The starting design is an antibody Fv modelled against HsxD, a His-Xaa-Ser system protein from Bacteroidales. Every structure and binding effect here is computed rather than measured, and any of them could be mistaken.

The target, possibly one domain of the full protein: MEIKIDRNIYSDSCISKVVYLLSDKCSIERTIESGFDILTIIQKTDDEFDIKGFWDKMNDFKLREIINSETKDIKTILYAKAFGDFDNLDENDFD

The starting design: VH: QVQLVQSGAEVKKPGASVKVSCKAFGYDFTNYYMHWVRQAPGQGLEWVGWIVPPIGQTYYAQKFQGRVTMTRDTSISTAYMELSRLRSDDTAVYYCARMHPHKNALDIWGQGTMVTVSS VL: DIQMTQSPSSVSASVGDRVTIACRASESVRSFFNWYQQRPGKAPQLLIYAASNLQSGVPSRFSGSGSGTDFTLTINSLQPEDFATYYCQQASITPYTFGGGTKLEIK

A model of the two together, with the target as the first chain:
């Protein structure tokens, strides 16, 4: 089964996380062509592939990345104000 | 009783648009890609594109890029194909067909929708 | 795009004959390859998927073989209901192109 993933919408980290979650049930080949990550999925079992579940996970990880990026910027500003210098911010405390 | 039921025949003039519907019965519409294939009178099968129902992602054959739009409404298990700027060589039967993800094959076909483009 | 070259374009045969239809891909499609039957005035129907697997309800007189670039559909002991046009299709990489078709006429 072929799945095309737009790399302008989904990060490599997002794609890799979903591929990892599927690795116990599927053999997955990845190739990159013209801004797409192309997955060739071969199931290890006779279970039907859950296409809706795949895209739900993709979108969940994408949303988590957006939230983490936005909260990281806020945390950076708050730490800069607390320490009185933006350039001295300690990166160890970012989640 | 898995089936695909398409909208009725259409007659259009050159330059117009047509929108064909394809309603799915007897299976979970969001777990199968929907493909569109056309066939001009006396000619072979021509792959038009597909839509991914849960997210609405589409892929079109280059010949149709810029003129075809595929959409879906998951609440009524219906896929749509709209073809714009019609010309006489768009006269064809348009099929929707379900892609089986394990077989990698179009295992269920709609009955076809004849679209006739004439002046 | 992967070109699918189907031959012959038409064949005329008698009931009981063995008929072979060939399809060649311009590059390897591995076993992501299907055969369809289209009877006059009807939608196509899946016959064979993954090069050699019969779709449910397809008679055992149909068989498919091949992998990579060269594929064959064989009909053993041709029946009157086998009068149709046969299409190959690759499903390896979009666009999922079809062969030009083989029209089978029964005398």
């Amino acid at each position: 089964m072929e799945i095309k993933i737009d790399r302008n919408i989904y990060s490599d980290s997002c794609i890799s996380k979903v591929v990892y979650l599927l690795s116990d049930k599927c053999s997955i080949e990845r190739t990159i062509e013209s801004g797409f990550d192309i997955l060739t999925i071969i199931q290890k079992t006779d279970d039907e592939f859950d296409i809706k579940g795949f895209w739900d996970k993709m979108n969940d990880f994408k949303l988590r990345e957006i939230i983490n990026s936005e909260t990281k910027d806020i945390k950076t500003i708050l730490y800069a104000k607390a320490f009185g210098d933006f350039d001295n911010l300690d990166e160890n405390d970012f989640d | 009783q898995v089936q695909l039921v398409q909208s009725g025949a259409e007659v259009k003039k050159p330059g117009a648009s047509v929108k064909v519907s394809c309603k799915a019965f007897g299976y979970d519409f969001t777990n199968y890609y929907m493909h569109w294939v056309r066939q001009a009178p006396g000619q072979g099968l021509e792959w038009v594109g597909w839509i991914v129902p849960p997210i609405g992602q589409t892929y079109y054959a280059q010949k149709f890029q810029g003129r075809v739009t595929m959409t879906r409404d998951t609440s009524i298990s219906t896929a749509y194909m709209e073809l714009s700027r019609l010309r006489s060589d768009d006269t064809a039967v348009y099929y929707c067909a379900r892609m089986h993800p394990h077989k990698n094959a179009l295992d269920i076909w709609g009955q076809g929708t004849m679209v006739t483009v004439s002046s | 795009d992967i070109q699918m070259t189907q031959s012959p374009s038409s064949v005329s045969a008698s009931v009981g004959d063995r008929v072979t239809i060939a399809c060649r891909a311009s590059e390897s499609v591995r076993s992501f390859f299907n055969w369809y039957q289209q009877r006059p005035g009807k939608a196509p129907q899946l016959l064979i998927y993954a090069a050699s697997n019969l779709q449910s309800g397809v008679p055992s007189r149909f068989s498919g073989s091949g992998s990579g670039t060269d594929f064959t559909l064989t009909i053993n002991s041709l029946q009157p209901e086998d009068f149709a046009t046969y299409y190959c299709q690759q499903a390896s990489i979009t666009p999922y192109t079809f062969g030009g078709g083989t029209k089978l006429e029964i005398k």

Binder residues carry HC or LC for heavy or light chain, and numbering runs sequentially along each chain. The heavy chain rests against the target's helical residues I51, K52 and W55, and reaches loop residue E48 and strand residues M1 and K4. The light chain meets the target's strands at E2, K4, E29 and T40. This design is our first running best.

Round 1 tries HC Y33I, and predicted binding comes out far weaker than for the running best. The tyrosine lies against target I51, while the isoleucine variant cannot be placed reliably. A shorter, branched side chain probably cannot fill the ring's space.

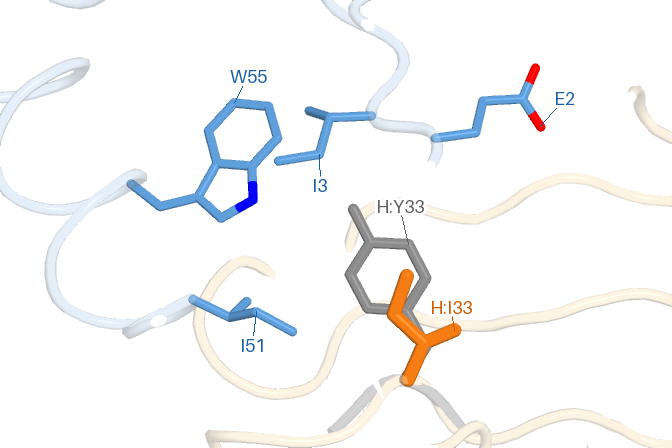
HC Y33I laid onto the earlier pose, with the old side chain gray, the new one orange, and target E2, I3, I51 and W55 blue. Throughout, dashed lines are the polar contacts of just the one model drawn; the text counts only contacts that most of the models share.

For round 2's LC S92D variant, we'd expect weaker binding than the running best's. The serine only grazes target E2, and aspartate leaves the binding geometry uncertain. Repulsion between the new negative charge and that glutamate is a plausible cause.

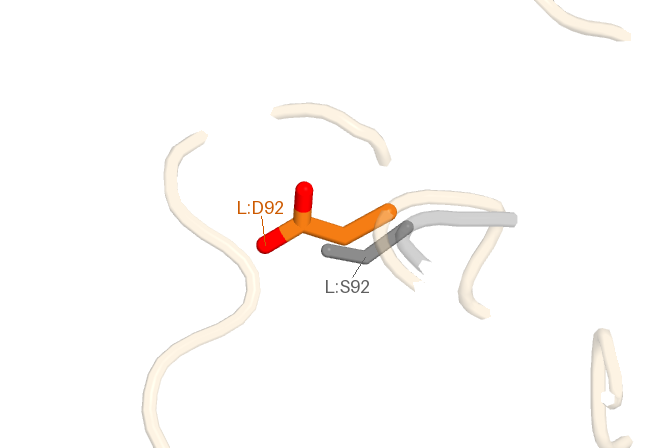
LC S92D, with no target residue close enough to draw.

Were the binder to take on HC N104F in round 3, the predicted result would be a loss of binding. The asparagine hydrogen-bonds to the backbone of target M1. Phenylalanine's side chain cannot do that, which may be why no dependable model of the complex emerges.

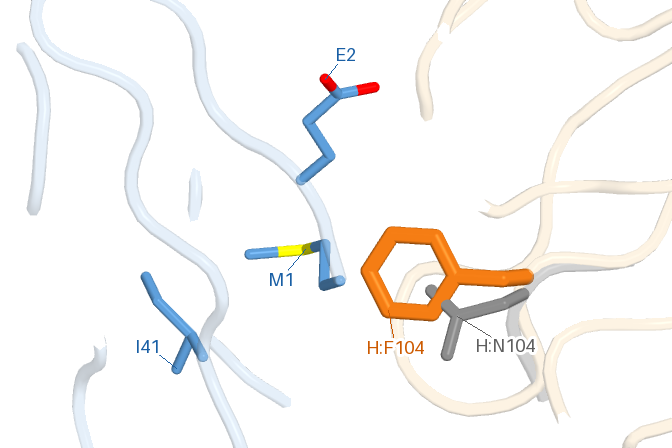
HC N104F laid onto the earlier pose, beside target M1, E2 and I41.

In round 4, predicted binding with HC P54Y improves. Proline touches only target K52, whereas tyrosine spreads across K52, W55 and D56 and hydrogen-bonds to D56. A broad ring with a polar tip seems well suited to this partly aromatic, partly charged helix surface. Elsewhere, HC D28 gains a salt bridge to target K52, HC N31 settles against the same lysine, and HC Q57 leans on target K4. The swap joins the running best.

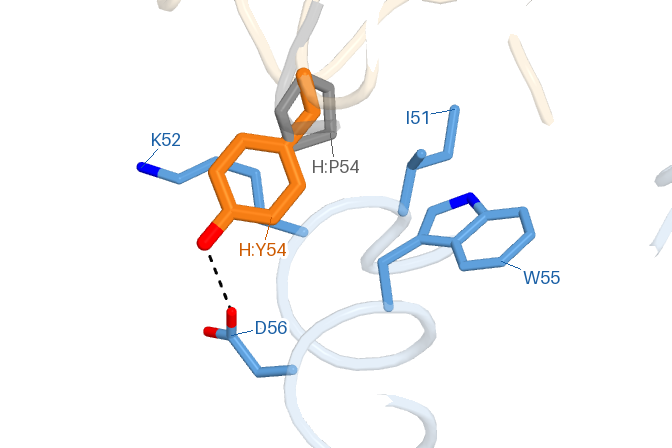
HC P54Y with target I51, K52, W55 and D56.

With LC S92N in round 5, computed binding comes out about equal to the running best, so serine stays. Both side chains just brush target E2. Since asparagine is shaped much like aspartate, charge looks like the trouble in round 2.

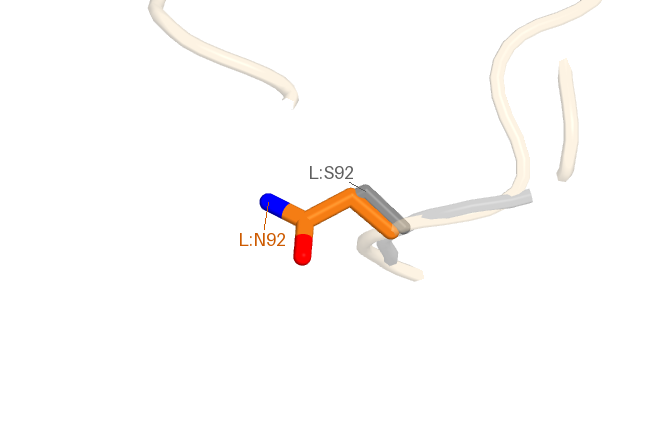
LC S92N, with no target residue within drawing distance.

For round 6's HC N31F variant, we'd expect binding to be far weaker. The asparagine hydrogen-bonds to the backbone of target I51 and K52 and nestles against K52. The variant has no convincing placement, probably because a bulky ring cannot supply those bonds and crowds the helix.

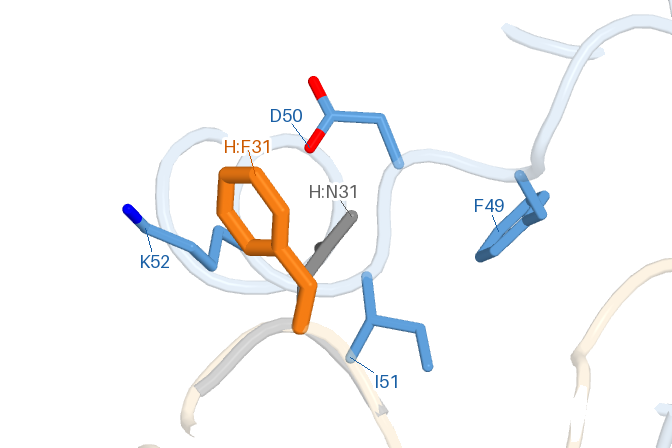
HC N31F overlaid on the earlier pose, near target F49, D50, I51 and K52.

Taking on LC T94D in round 7 would bring a large predicted loss of binding. In the current running best, the threonine's backbone hydrogen-bonds to target E2. With aspartate the fit becomes uncertain, again suggesting that an acid is unwelcome beside this glutamate.

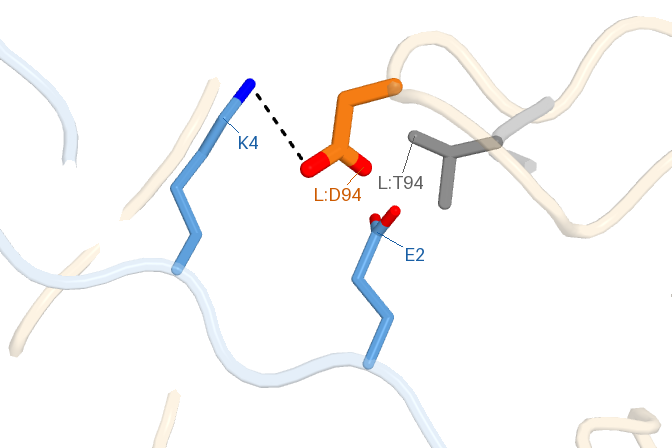
LC T94D with target E2 and K4.

In round 8, modelled binding with HC P101I worsens. Proline sits against target F49, while isoleucine touches M1, E48 and I51 as well, and HC Q57 stops leaning on target K4. Touching more of the target does not pay here, perhaps because proline's rigidity holds the loop in a useful shape.

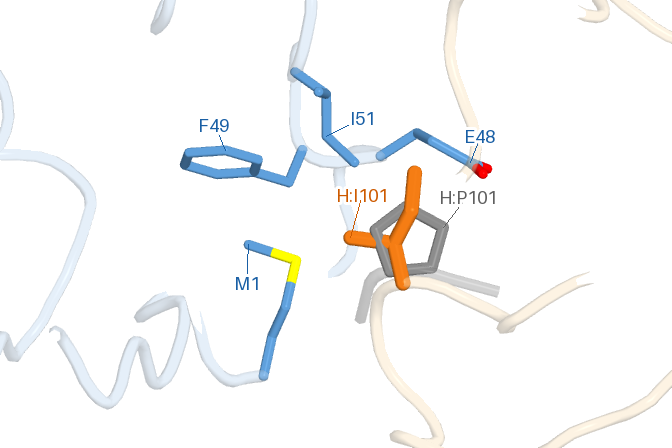
HC P101I among target M1, E48, F49 and I51.

With HC Y54M in round 9, predicted binding comes out far weaker than for the running best. Tyrosine covers target K52, W55 and D56, but the methionine variant finds no clear seat. A flexible chain likely makes a poor substitute for the flat ring and its hydrogen bond to D56.

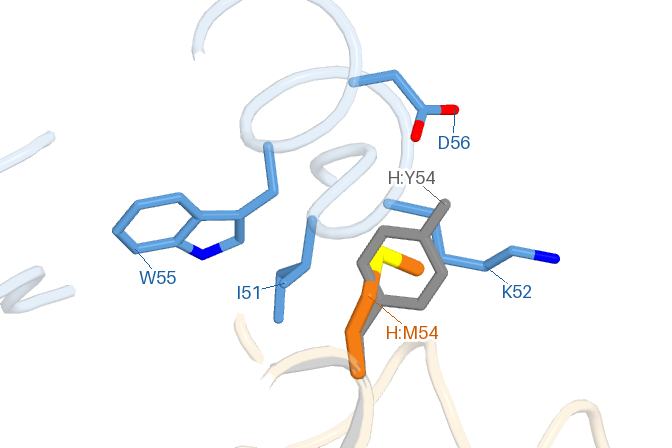
HC Y54M laid onto the earlier pose, with target I51, K52, W55 and D56.

For round 10's LC R30F variant, we'd expect far weaker binding than the running best's. Arginine forms a salt bridge with target E29, which uncharged phenylalanine cannot replace. The variant cannot be positioned with confidence, suggesting that this charge pair helps anchor the light chain.

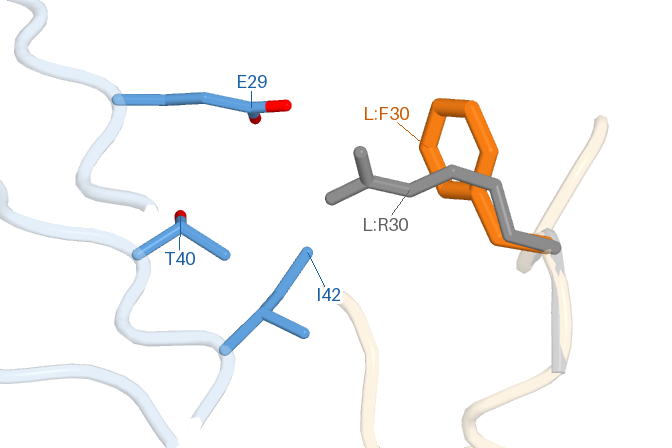
LC R30F overlaid on the earlier pose, near target E29, T40 and I42.

Were the binder to adopt HC W50L in round 11, a large loss of binding is predicted. Tryptophan lies against target K4, and no trustworthy arrangement emerges with leucine. The wide ring may support the lysine's long side chain, brace the neighboring binder loops, or both.

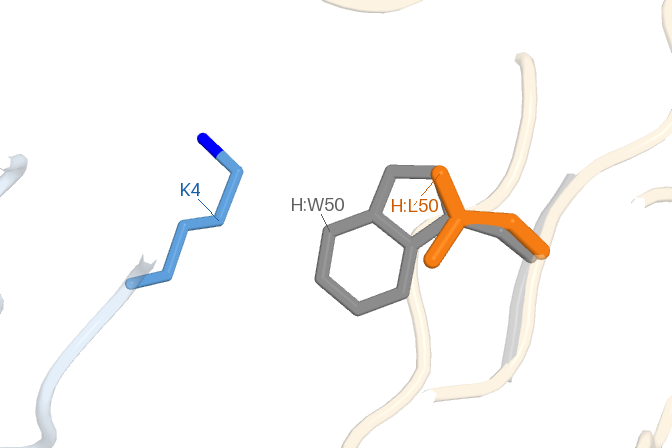
HC W50L laid onto the earlier pose, beside target K4.

In round 12, computed binding with HC H102N improves greatly. Histidine only skims target Q43, D46 and D47. Asparagine tucks against Q43 and E48 and hydrogen-bonds to the backbone of D47 and F49. Its compact amide can both donate and accept hydrogen bonds, which seems to suit this target loop.

HC Y32 and HC H100 also close in on target E48, while HC Q57 loses its packing against target K4 and LC T94 its backbone bond to target E2. This variant becomes the running best.

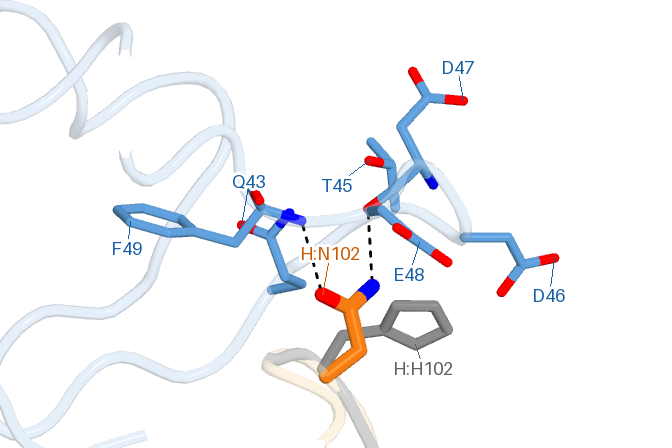
HC H102N with target Q43, T45, D46, D47, E48 and F49.

With HC Y54R in round 13, predicted binding comes out far weaker. The swap removes the ring that spans target K52, W55 and D56, and no reliable complex takes shape. Arginine could in principle pair with D56, but it also brings positive charge near K52. Together with methionine's result, this points to a preference for tyrosine's shape and hydroxyl over mere length.

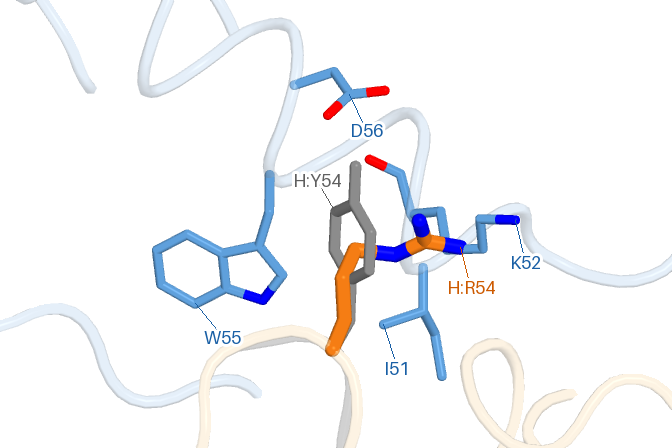
HC Y54R overlaid on the earlier pose, with target I51, K52, W55 and D56.

For round 14's HC Y32K variant, we'd expect binding on par with the running best's. Tyrosine presses against target E48 and hydrogen-bonds to it, while lysine makes a salt bridge instead. That gain may be offset as HC H100 loses its hold on E48 and HC T30 leaves target K52. Tyrosine stays.

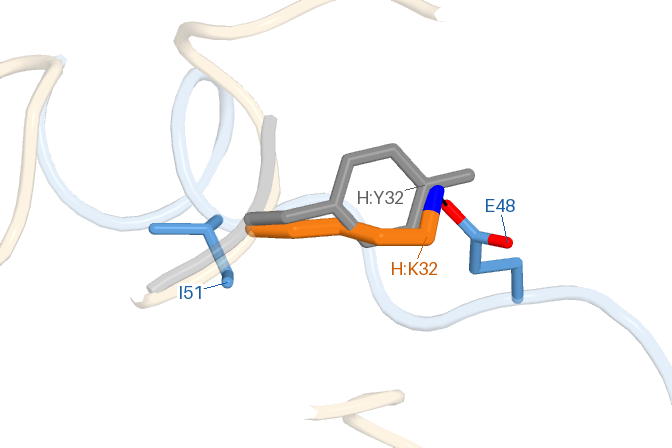
HC Y32K with target E48 and I51.

Taking on HC N104K in round 15 would mean a predicted loss of binding. Lysine still touches target M1 but lacks asparagine's hydrogen bond to its backbone. HC P101 gains a backbone bond to M1, yet HC T30 slips off target K52 and HC N102 off target Q43. As in round 3, the small amide appears hard to replace.

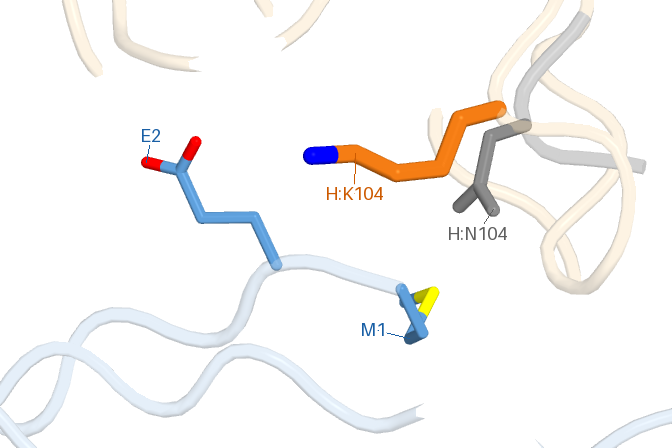
HC N104K with target M1 and E2.

In round 16, modelled binding with HC N102Y worsens sharply. Tyrosine rests on target Q43, T45 and D46, giving up the backbone bonds to D47 and F49, and neither it nor HC H100 packs against target E48. Like histidine, it may be too bulky to sit where asparagine does.

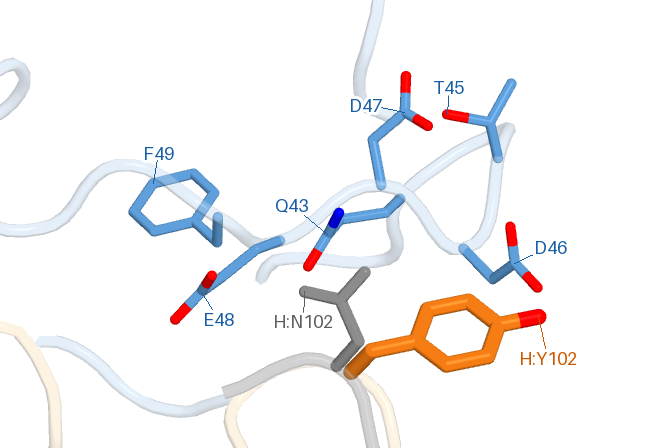
HC N102Y with target Q43, T45, D46, D47, E48 and F49.

With LC T94S in round 17, predicted binding comes out stronger than for the running best. At this stage the threonine touches and hydrogen-bonds to target K4. Serine instead bonds to target E2 through both backbone and side chain, and LC Y96 settles against E2, though HC N104 loses its packing on target M1. Dropping a methyl group may free the neutral hydroxyl to reach the glutamate. The swap is kept.

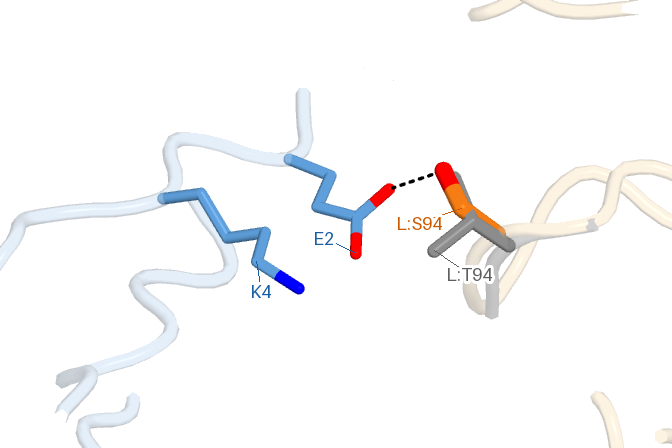
LC T94S with target E2 and K4.

The best design overall carries HC P54Y, HC H102N and LC T94S, and is predicted to bind far better than the start.

Its sequence: VH: QVQLVQSGAEVKKPGASVKVSCKAFGYDFTNYYMHWVRQAPGQGLEWVGWIVPYIGQTYYAQKFQGRVTMTRDTSISTAYMELSRLRSDDTAVYYCARMHPNKNALDIWGQGTMVTVSS VL: DIQMTQSPSSVSASVGDRVTIACRASESVRSFFNWYQQRPGKAPQLLIYAASNLQSGVPSRFSGSGSGTDFTLTINSLQPEDFATYYCQQASISPYTFGGGTKLEIK

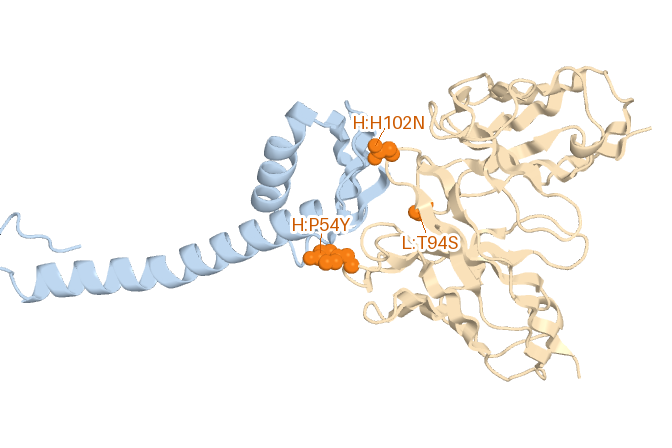
The whole final complex, target pale blue and binder pale orange, with the side chains changed by HC P54Y, HC H102N and LC T94S as orange spheres.

So what does this target want? On its helix, the predictions favor tyrosines: HC Y33 against I51, and HC Y54 across K52, W55 and D56. Where the target offers backbone, they favor small amides: HC N31 for I51 and K52, HC N102 for D47 and F49, and HC N104 for M1. Along the strands, they favor a positive charge at LC 30 facing target E29 and a small hydroxyl at LC 94 facing target E2. HC W50 and HC P101 look worth keeping, possibly for the shape they give the binding site.

There is some latitude at HC 32, where lysine can stand in for tyrosine, and at LC 92, which accepts asparagine. The predictions argue against acids near target E2, rings or long side chains in place of the backbone-binding asparagines, and non-aromatic replacements for the tyrosines on the helix.